Biochemist: The target is Mobile element protein from Sphingobacterium sp. JB170: MDKYSTISYRTNRYSVPDRLVGKFIHVKILSRRIQIFELNDIVASHERSYKTHQWVICIEHYLRTFKQKPGALSGSVALASSVYLKQLFLTHFENEARDFIDLLDYCHKNQINNEQLEAVVNRLNASGVRQLSTEMIIVLLGNQSIPTPPIPFDHIAHLSKKQLSEQTSLLN

The starting binder is: SSEVEELIADFPEELQEIVLEAYERYLETGEPTGVLVKVYEDDDEDEEPRYVLDARIENGFLQIPYSSAEAEALLNQ

This is the structural model for those sequences.
């Protein structure tokens, strides 16, 4: 898909957050890790591959691109780099790329790995749900013990006012 | 390009790839770009890196300061 969001080292490609394409980056090549920095902030860390011609891809590095061009997801190297995510997409999200991108974004923001995601998907499939959606998956992910940062007090007040307005509208 | 490839031909091949990728990004965006690469012998960042490559591409020029332990990398530090 796009070597523009990768750095090559010894025939292996390592993804870089797509917002950093064309910007200055600092790359530390260690024996077990490849680390990418924006100034002094680490923005990516990959397990170093000693194979050849491998793509070490973190799909969240491409979410900004996919949000702008959802049709690019299905044929992307980023999706192909994860057997599980590609299978999940083809099974439940093939015609719902935007919904799948929302799921990936949620998982990234909440530090949910593929094992946690697969566990929730398996529970839904076992319960007889044939067609999954991001909304269904997020509900179950949110019910597991995955901490979220507390909402600041001023933010909570704004949300409460919005919720009251919507509930009043529904009662009419 | 072949001209960039000639300029970096004496670099380790793995660092040549990094320079070529950065140059290709510059050609596509037209924006100044660059990459600082530090290669270490192990995971101990407190030791000196084995190689340091500071590739900068702007205004149609490629600047690629390069040093290694073998090439007196300490002269610039």
């Amino acid at each position: 898909m796009d070597k523009y969001s990768t750095i090559s080292y010894r025939t292996n490609r390592y993804s870089v957050p797509d917002r950093l394409v064309g910007k200055f980056i600092h790359v530390k090549i260690l024996s077990r890790r490849i680390q990418i920095f924006e100034l002094n902030d680490i923005v990516a860390s990959h397990e170093r591959s000693y194979k050849t011609h491998q793509w070490v891809i973190c799909i969240e590095h491409y979410l900004r691109t996919f949000k702008q061009k959802p049709g690019a997801l299905s044929g992307s190297v980023a999706l192909a780099s994860s057997v599980y995510l590609k299978q999940l997409f083809l099974t439940h999200f093939e015609n719902e790329a935007r919904d799948f991108i929302d799921l990936l974004d949620y998982c990234h923001k909440n530090q949910i790995n593929n094992e946690q995601l697969e566990a929730v998907v398996n529970r839904l499939n076992a319960s007889g749900v044939r067609q999954l959606s991001t909304e269904m998956i997020i509900v179950l992910l949110g019910n597991q013990s995955i901490p979220t940062p507390p909402i600041p007090f001023d933010h909570i007040a704004h949300l409460s006012k919005k919720q009251l307005s919507e509930q009043t509208s529904l009662l009419n | 390009s072949s001209e960039v490839e000639e300029l970096i031909a004496d670099f380790p091949e793995e660092l040549q790839e990094i320079v070529l990728e950065a140059y290709e990004r510059y050609l596509e965006t037209g924006e100044p770009t660059g990459v600082l690469v530090k290669v270490y012998e192990d995971d101990d960042e407190d030791e000196e890196p084995r190689y340091v490559l500071d590739a900068r591409i702007e205004n149609g020029f490629l600047q690629i300061p390069y040093s290694s332990a073998e090439a007196e990398a300490l002269l610039n530090q």

Structural biologist: Every structure and binding outcome here is computed, with nothing measured at the bench.

Biochemist: Is p.Lys38Glu + p.Asp43Glu bad news for binding?

Structural biologist: No, predicted binding rises, making this the running best. Binder Glu38 keeps its backbone pairing, hydrogen-bonds to target His26 and lies against target Lys28, where an acid plausibly fits better than lysine. The longer binder Glu43 extends its loop contacts to target Leu30 and Arg33. Either mutation could be responsible.

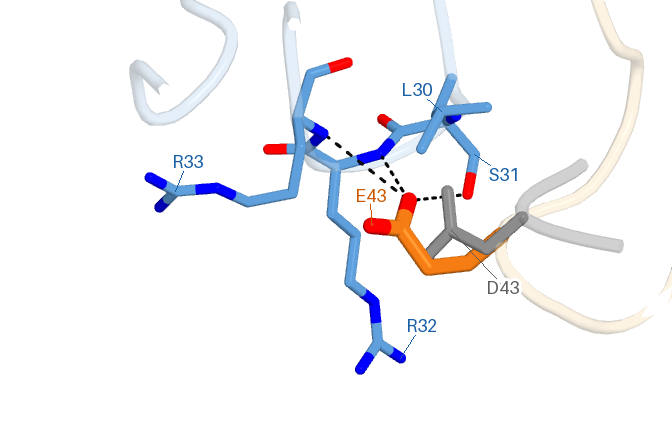
p.Asp43Glu beside target Leu30, Ser31, Arg32 and Arg33, with the old side chain gray, the new orange and target residues blue. Only one of the repeated predictions is pictured each time, with dashes for its possible hydrogen bonds; the text counts only contacts that most of the models share.

Biochemist: If I introduce p.Gly34Pro + p.Asp42Gly, does binding go down?

Structural biologist: Yes, predicted binding drops sharply, and no reliable complex emerges. Binder Gly34 had a backbone hydrogen bond with target Ile25, while binder Asp42 only grazed the target. Proline lacks an amide hydrogen and may disrupt strand pairing, though its effect isn't isolated.

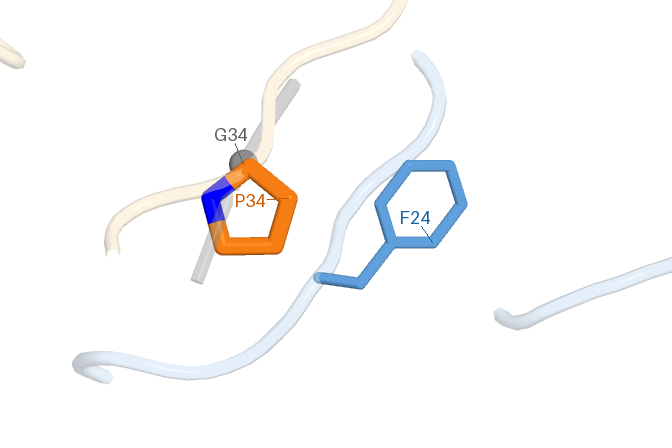
p.Gly34Pro near target Phe24.

Biochemist: Is p.Glu21Ile + p.Arg56Trp better, worse or a tie?

Structural biologist: Far worse in the prediction, with no dependable placement. Binder Glu21 hydrogen-bonded to target Ser8, which isoleucine's side chain cannot do. Binder Arg56 rested on target Phe24, where tryptophan might be too bulky.

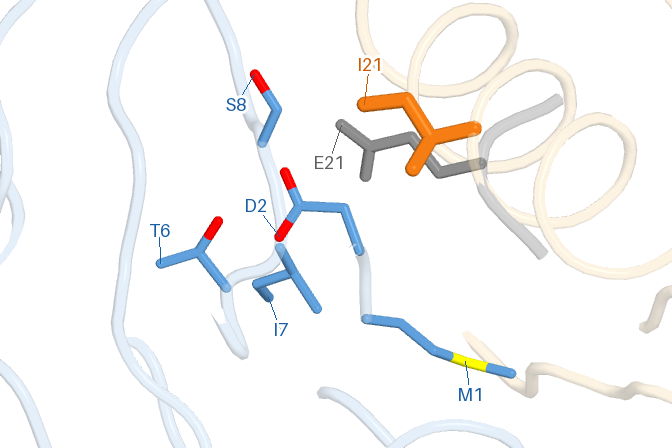
p.Glu21Ile near target Thr6, Ile7 and Ser8.

Biochemist: Does p.Glu21Ser + p.Glu38Thr spell trouble?

Structural biologist: No, modelled binding is about the same, so the running best stays. Binder Ser21 loses the bonds to target Ser8, suggesting they are dispensable here. Binder Thr38 keeps both its strand pairing and the hydrogen bond to target His26.

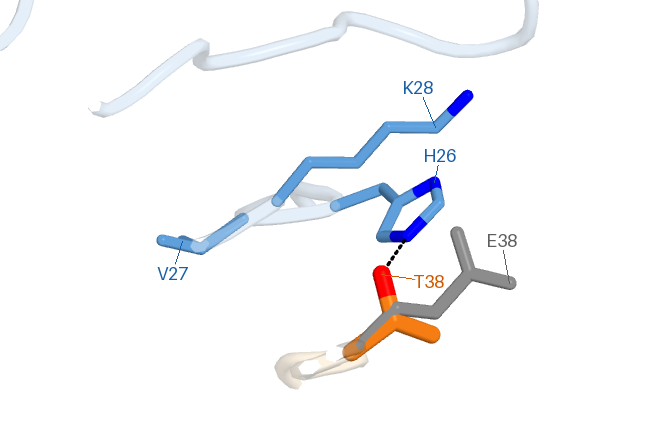
p.Glu38Thr beside target His26, Val27 and Lys28.

Biochemist: With p.Val35Tyr + p.Leu36Thr, does binding fall?

Structural biologist: No, it is predicted to hold steady, and neither mutation is kept. Binder Tyr35 reaches target Met1, Ile7 and Ile25, where valine made little contact, and binder Thr36 preserves the backbone pairing. The added packing brings no evident net benefit.

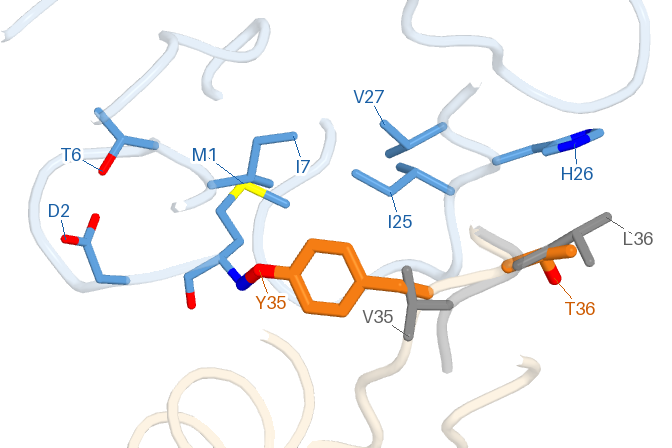
p.Val35Tyr + p.Leu36Thr near target Met1, Ile7, Ile25 and His26.

Biochemist: How would you tag p.Val39Lys + p.Asp42Ser: better, worse or tie?

Structural biologist: Far worse, with no convincing predicted complex. Binder Val39 sat against target Ile29, so lysine probably forces a charge into a hydrophobic contact. Binder Asp42 was peripheral, but its replacement may contribute.

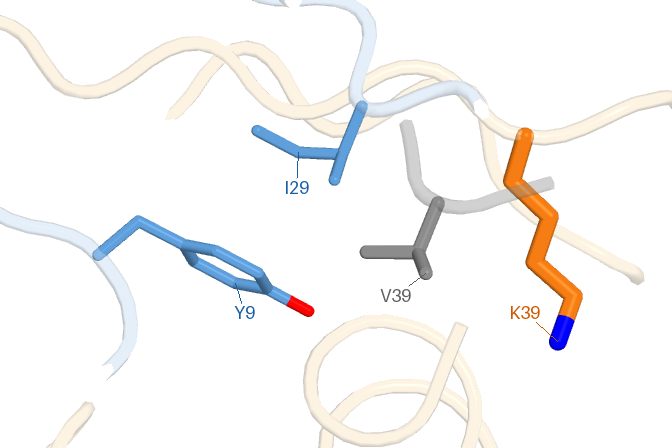
p.Val39Lys laid onto the earlier pose, near target Tyr9 and Ile29.

Biochemist: Is p.Arg25Met + p.Gly34Pro bad for binding?

Structural biologist: Yes, predicted binding suffers. Binder Met25 keeps contact with target Asp2 but lacks arginine's complementary charge. Binder Pro34 touches target Phe24 and gives up the backbone bond to target Ile25. Both variants containing this proline lose ground, which suggests it suits the strand poorly.

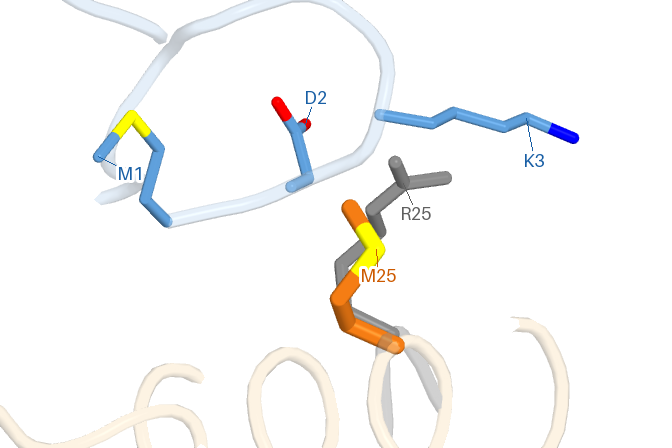
p.Arg25Met near target Met1, Asp2 and Lys3, with the old binder laid onto the new pose.

Biochemist: If I make p.Phe61Ile + p.Ser67Ala, does binding decline?

Structural biologist: No, it goes up in the prediction, and both mutations join the running best. Neither position touches the target consistently, before or after, so the contacts don't explain the gain.

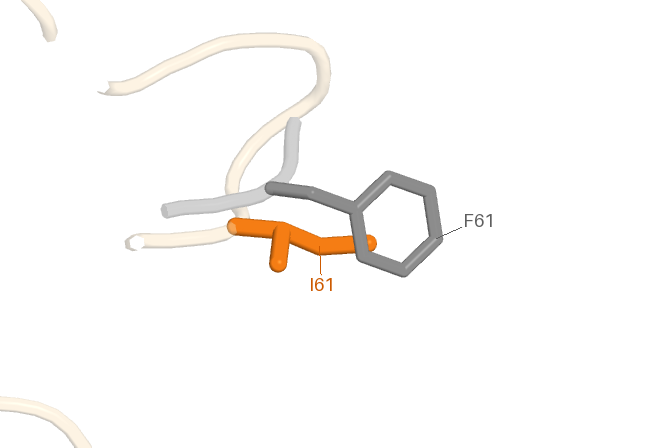
p.Phe61Ile, with no target residue close enough to draw.

Biochemist: Better, worse or tie for p.Glu43Pro + p.Arg56Gln?

Structural biologist: Worse, as modelled. Binder Glu43 hydrogen-bonded to the backbone of target Ser31, Arg32 and Arg33, whereas proline merely rests against Ser31. Binder Glu45 also loses its salt bridge to target Lys28, so proline may distort the loop. Binder Gln56 still meets target Phe24, but could share the blame.

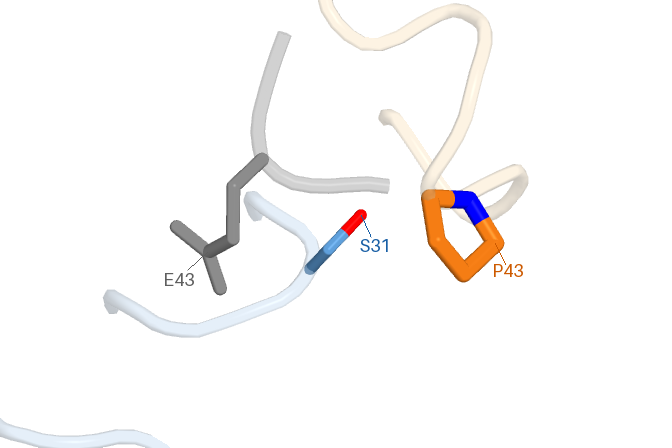
p.Glu43Pro beside target Ser31, with the old binder laid onto the new pose.

Biochemist: Is p.Glu14Tyr + p.Glu43Arg bad news?

Structural biologist: No, the prediction is neutral, and the running best stands. Binder Tyr14 still lies against target Tyr9 and Arg10, without the salt bridge, and binder Arg43 has no lasting contact. Binder Glu41 gains hydrogen bonds to target Tyr9, Ile29 and Ser31, which may compensate.

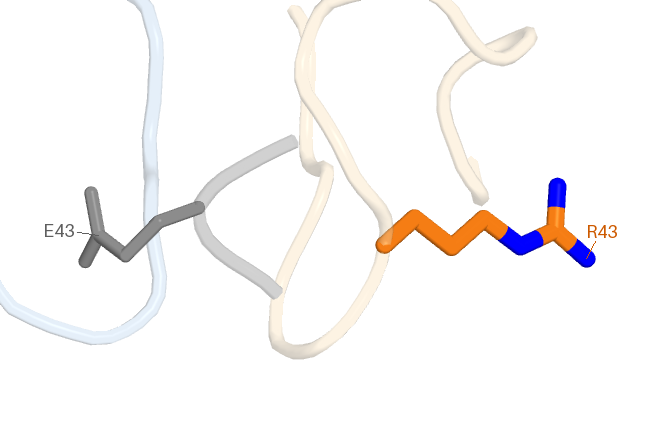
p.Glu43Arg, with the old binder laid onto the new pose and no target residue close enough to draw.

Biochemist: Would p.Leu36Phe + p.Glu38Tyr lower binding?

Structural biologist: Yes, computed binding falls steeply. Both keep their backbone pairing, but binder Phe36 loses contact with target Phe24, and binder Tyr38 loses the hydrogen bond to target His26 and the salt bridge to target Lys28. Two aromatic rings may fit this polar patch badly.

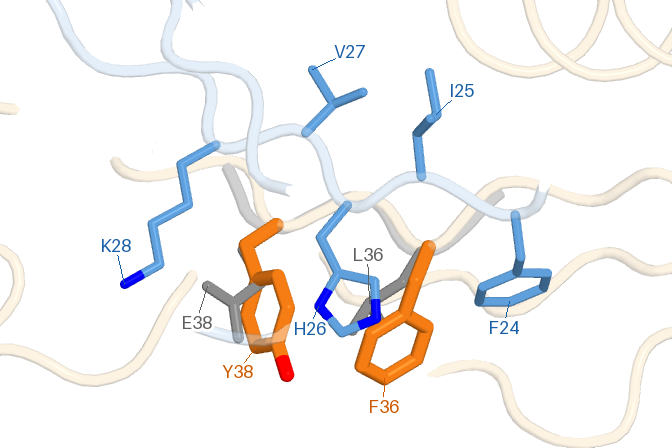
p.Leu36Phe + p.Glu38Tyr along target Phe24 through Lys28.

Biochemist: Which tag fits p.Leu36Tyr + p.Val37Ala?

Structural biologist: Worse, by prediction. Binder Tyr36 retains leucine's contacts, and binder Ala37, like valine, only brushes the target. However, the binder shifts, losing hydrogen bonds to target Ser8, Gly22 and Lys23. The altered side-chain sizes may change how the strand sits.

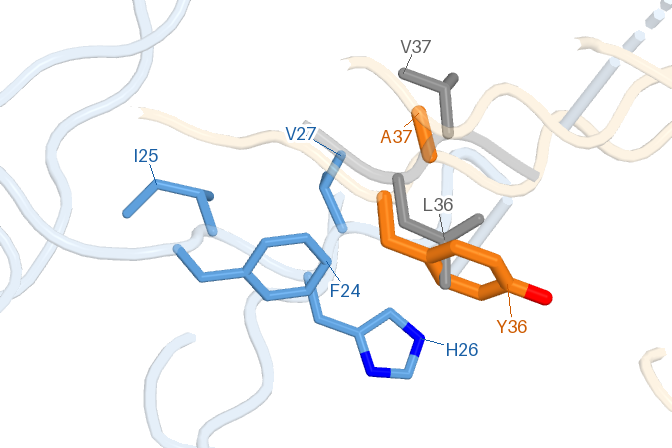
p.Leu36Tyr + p.Val37Ala along target Phe24 through Val27, with the old binder laid onto the new pose.

Biochemist: Does p.Glu14Leu + p.Thr33Ser hurt?

Structural biologist: Yes, predicted binding suffers badly. Binder Leu14 loses the salt bridge to target Arg10, and binder Ser33 loses hydrogen bonds to the backbone of target Gly22 and Lys23. Each loss also occurs in a variant that ties, so neither alone readily explains this drop.

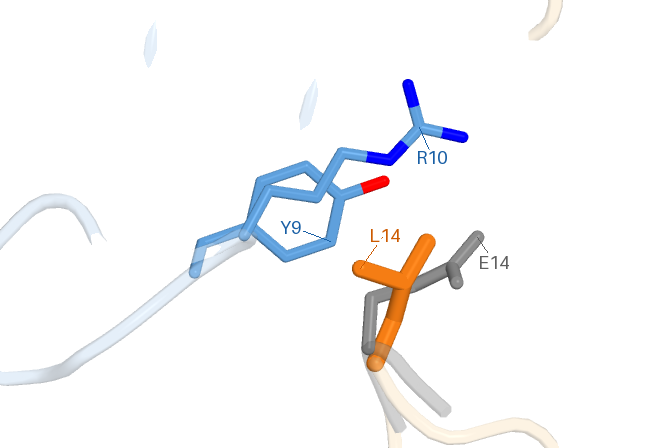
p.Glu14Leu beside target Tyr9 and Arg10.

Biochemist: If I introduce p.Ile18Asn + p.Glu38Ile, does binding weaken?

Structural biologist: Yes, the prediction is much poorer, with no trustworthy arrangement. Binder Ile38 cannot reproduce glutamate's polar bonds to target His26 and Lys28. Binder Ile18 hardly touched the target, but asparagine might destabilize its helix.

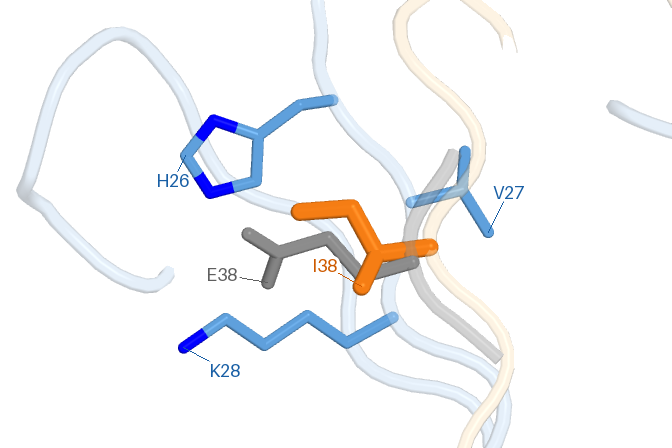
p.Glu38Ile near target His26, Val27 and Lys28.

Biochemist: And p.Ala55Phe + p.Leu74Ala: better, worse or tie?

Structural biologist: Better in the prediction, so this becomes the running best. Binder Ala55 only skimmed target Phe24, and neither new residue holds a target contact. Elsewhere, binder Glu17 and Ile18 gain packing against target Tyr9 and Ile7 respectively, and binder Glu28 forms a salt bridge with target Lys3. The benefit may come indirectly, through how that helix settles.

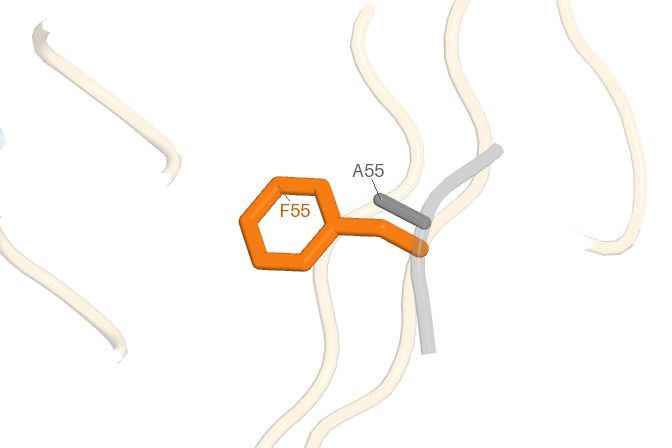
p.Ala55Phe, with no target residue close enough to draw.

Biochemist: Is p.Glu21Phe + p.Val35Phe bad news for binding?

Structural biologist: Yes, modelled binding declines. Binder Phe21 touches target Asp2, Ser8 and Arg13 but loses the hydrogen bonds to Ser8. Binder Phe35 reaches target Ile7, while binder Ile18 loses that contact and the salt bridge to target Lys3 disappears. The rings may crowd the helix.

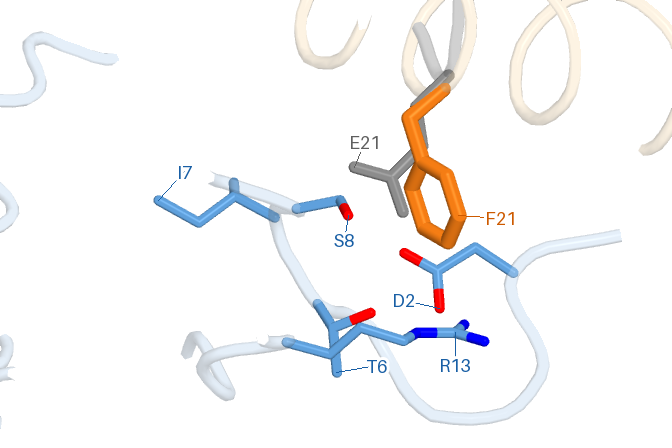
p.Glu21Phe near target Asp2, Ile7, Ser8 and Arg13.

Biochemist: Which design is best overall?

Structural biologist: The one carrying p.Lys38Glu + p.Asp43Glu + p.Ala55Phe + p.Phe61Ile + p.Ser67Ala + p.Leu74Ala. It is predicted to be far better than the start, with a confidently modelled interface: SSEVEELIADFPEELQEIVLEAYERYLETGEPTGVLVEVYEDEDEDEEPRYVLDFRIENGILQIPYASAEAEAALNQ

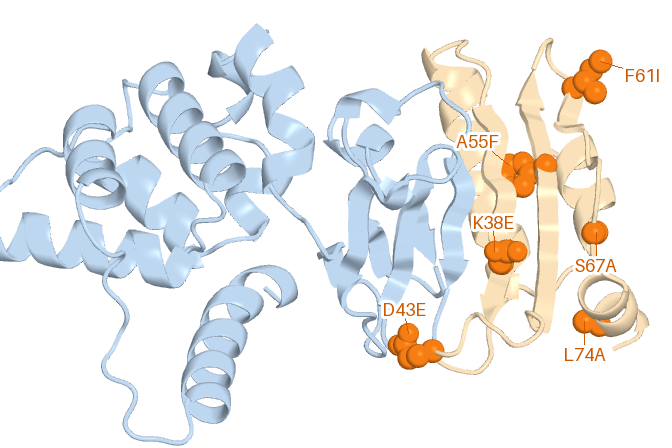
The final complex, with the target pale blue, the binder pale orange and side chains that differ from the start as orange spheres.

Biochemist: What does this target want from a binder?

Structural biologist: The predictions favor a binder strand, Gly34 through Tyr40, whose backbone pairs with target Ile25, Val27 and Ile29. Along it, they favor glycine at 34, leucine or threonine at 36, and hydrophobic valine at 39 against target Ile29. Binder position 38 suits glutamate or threonine, both able to hydrogen-bond to target His26.

Binder glutamates flank that strand: Glu14 meets target Arg10, Glu21 target Ser8, Glu28 target Lys3, Glu43 the target backbone around Arg32, and Glu45 target Lys28. Several of these contacts vanish in variants that tie, so they appear negotiable. Positions away from the interface also deserve attention.

The predictions argue against proline at binder positions 34 or 43, lysine at 39, aromatics at 36, and large hydrophobic residues at 21 or 38. Because the mutations come in pairs, each of these preferences remains an inference.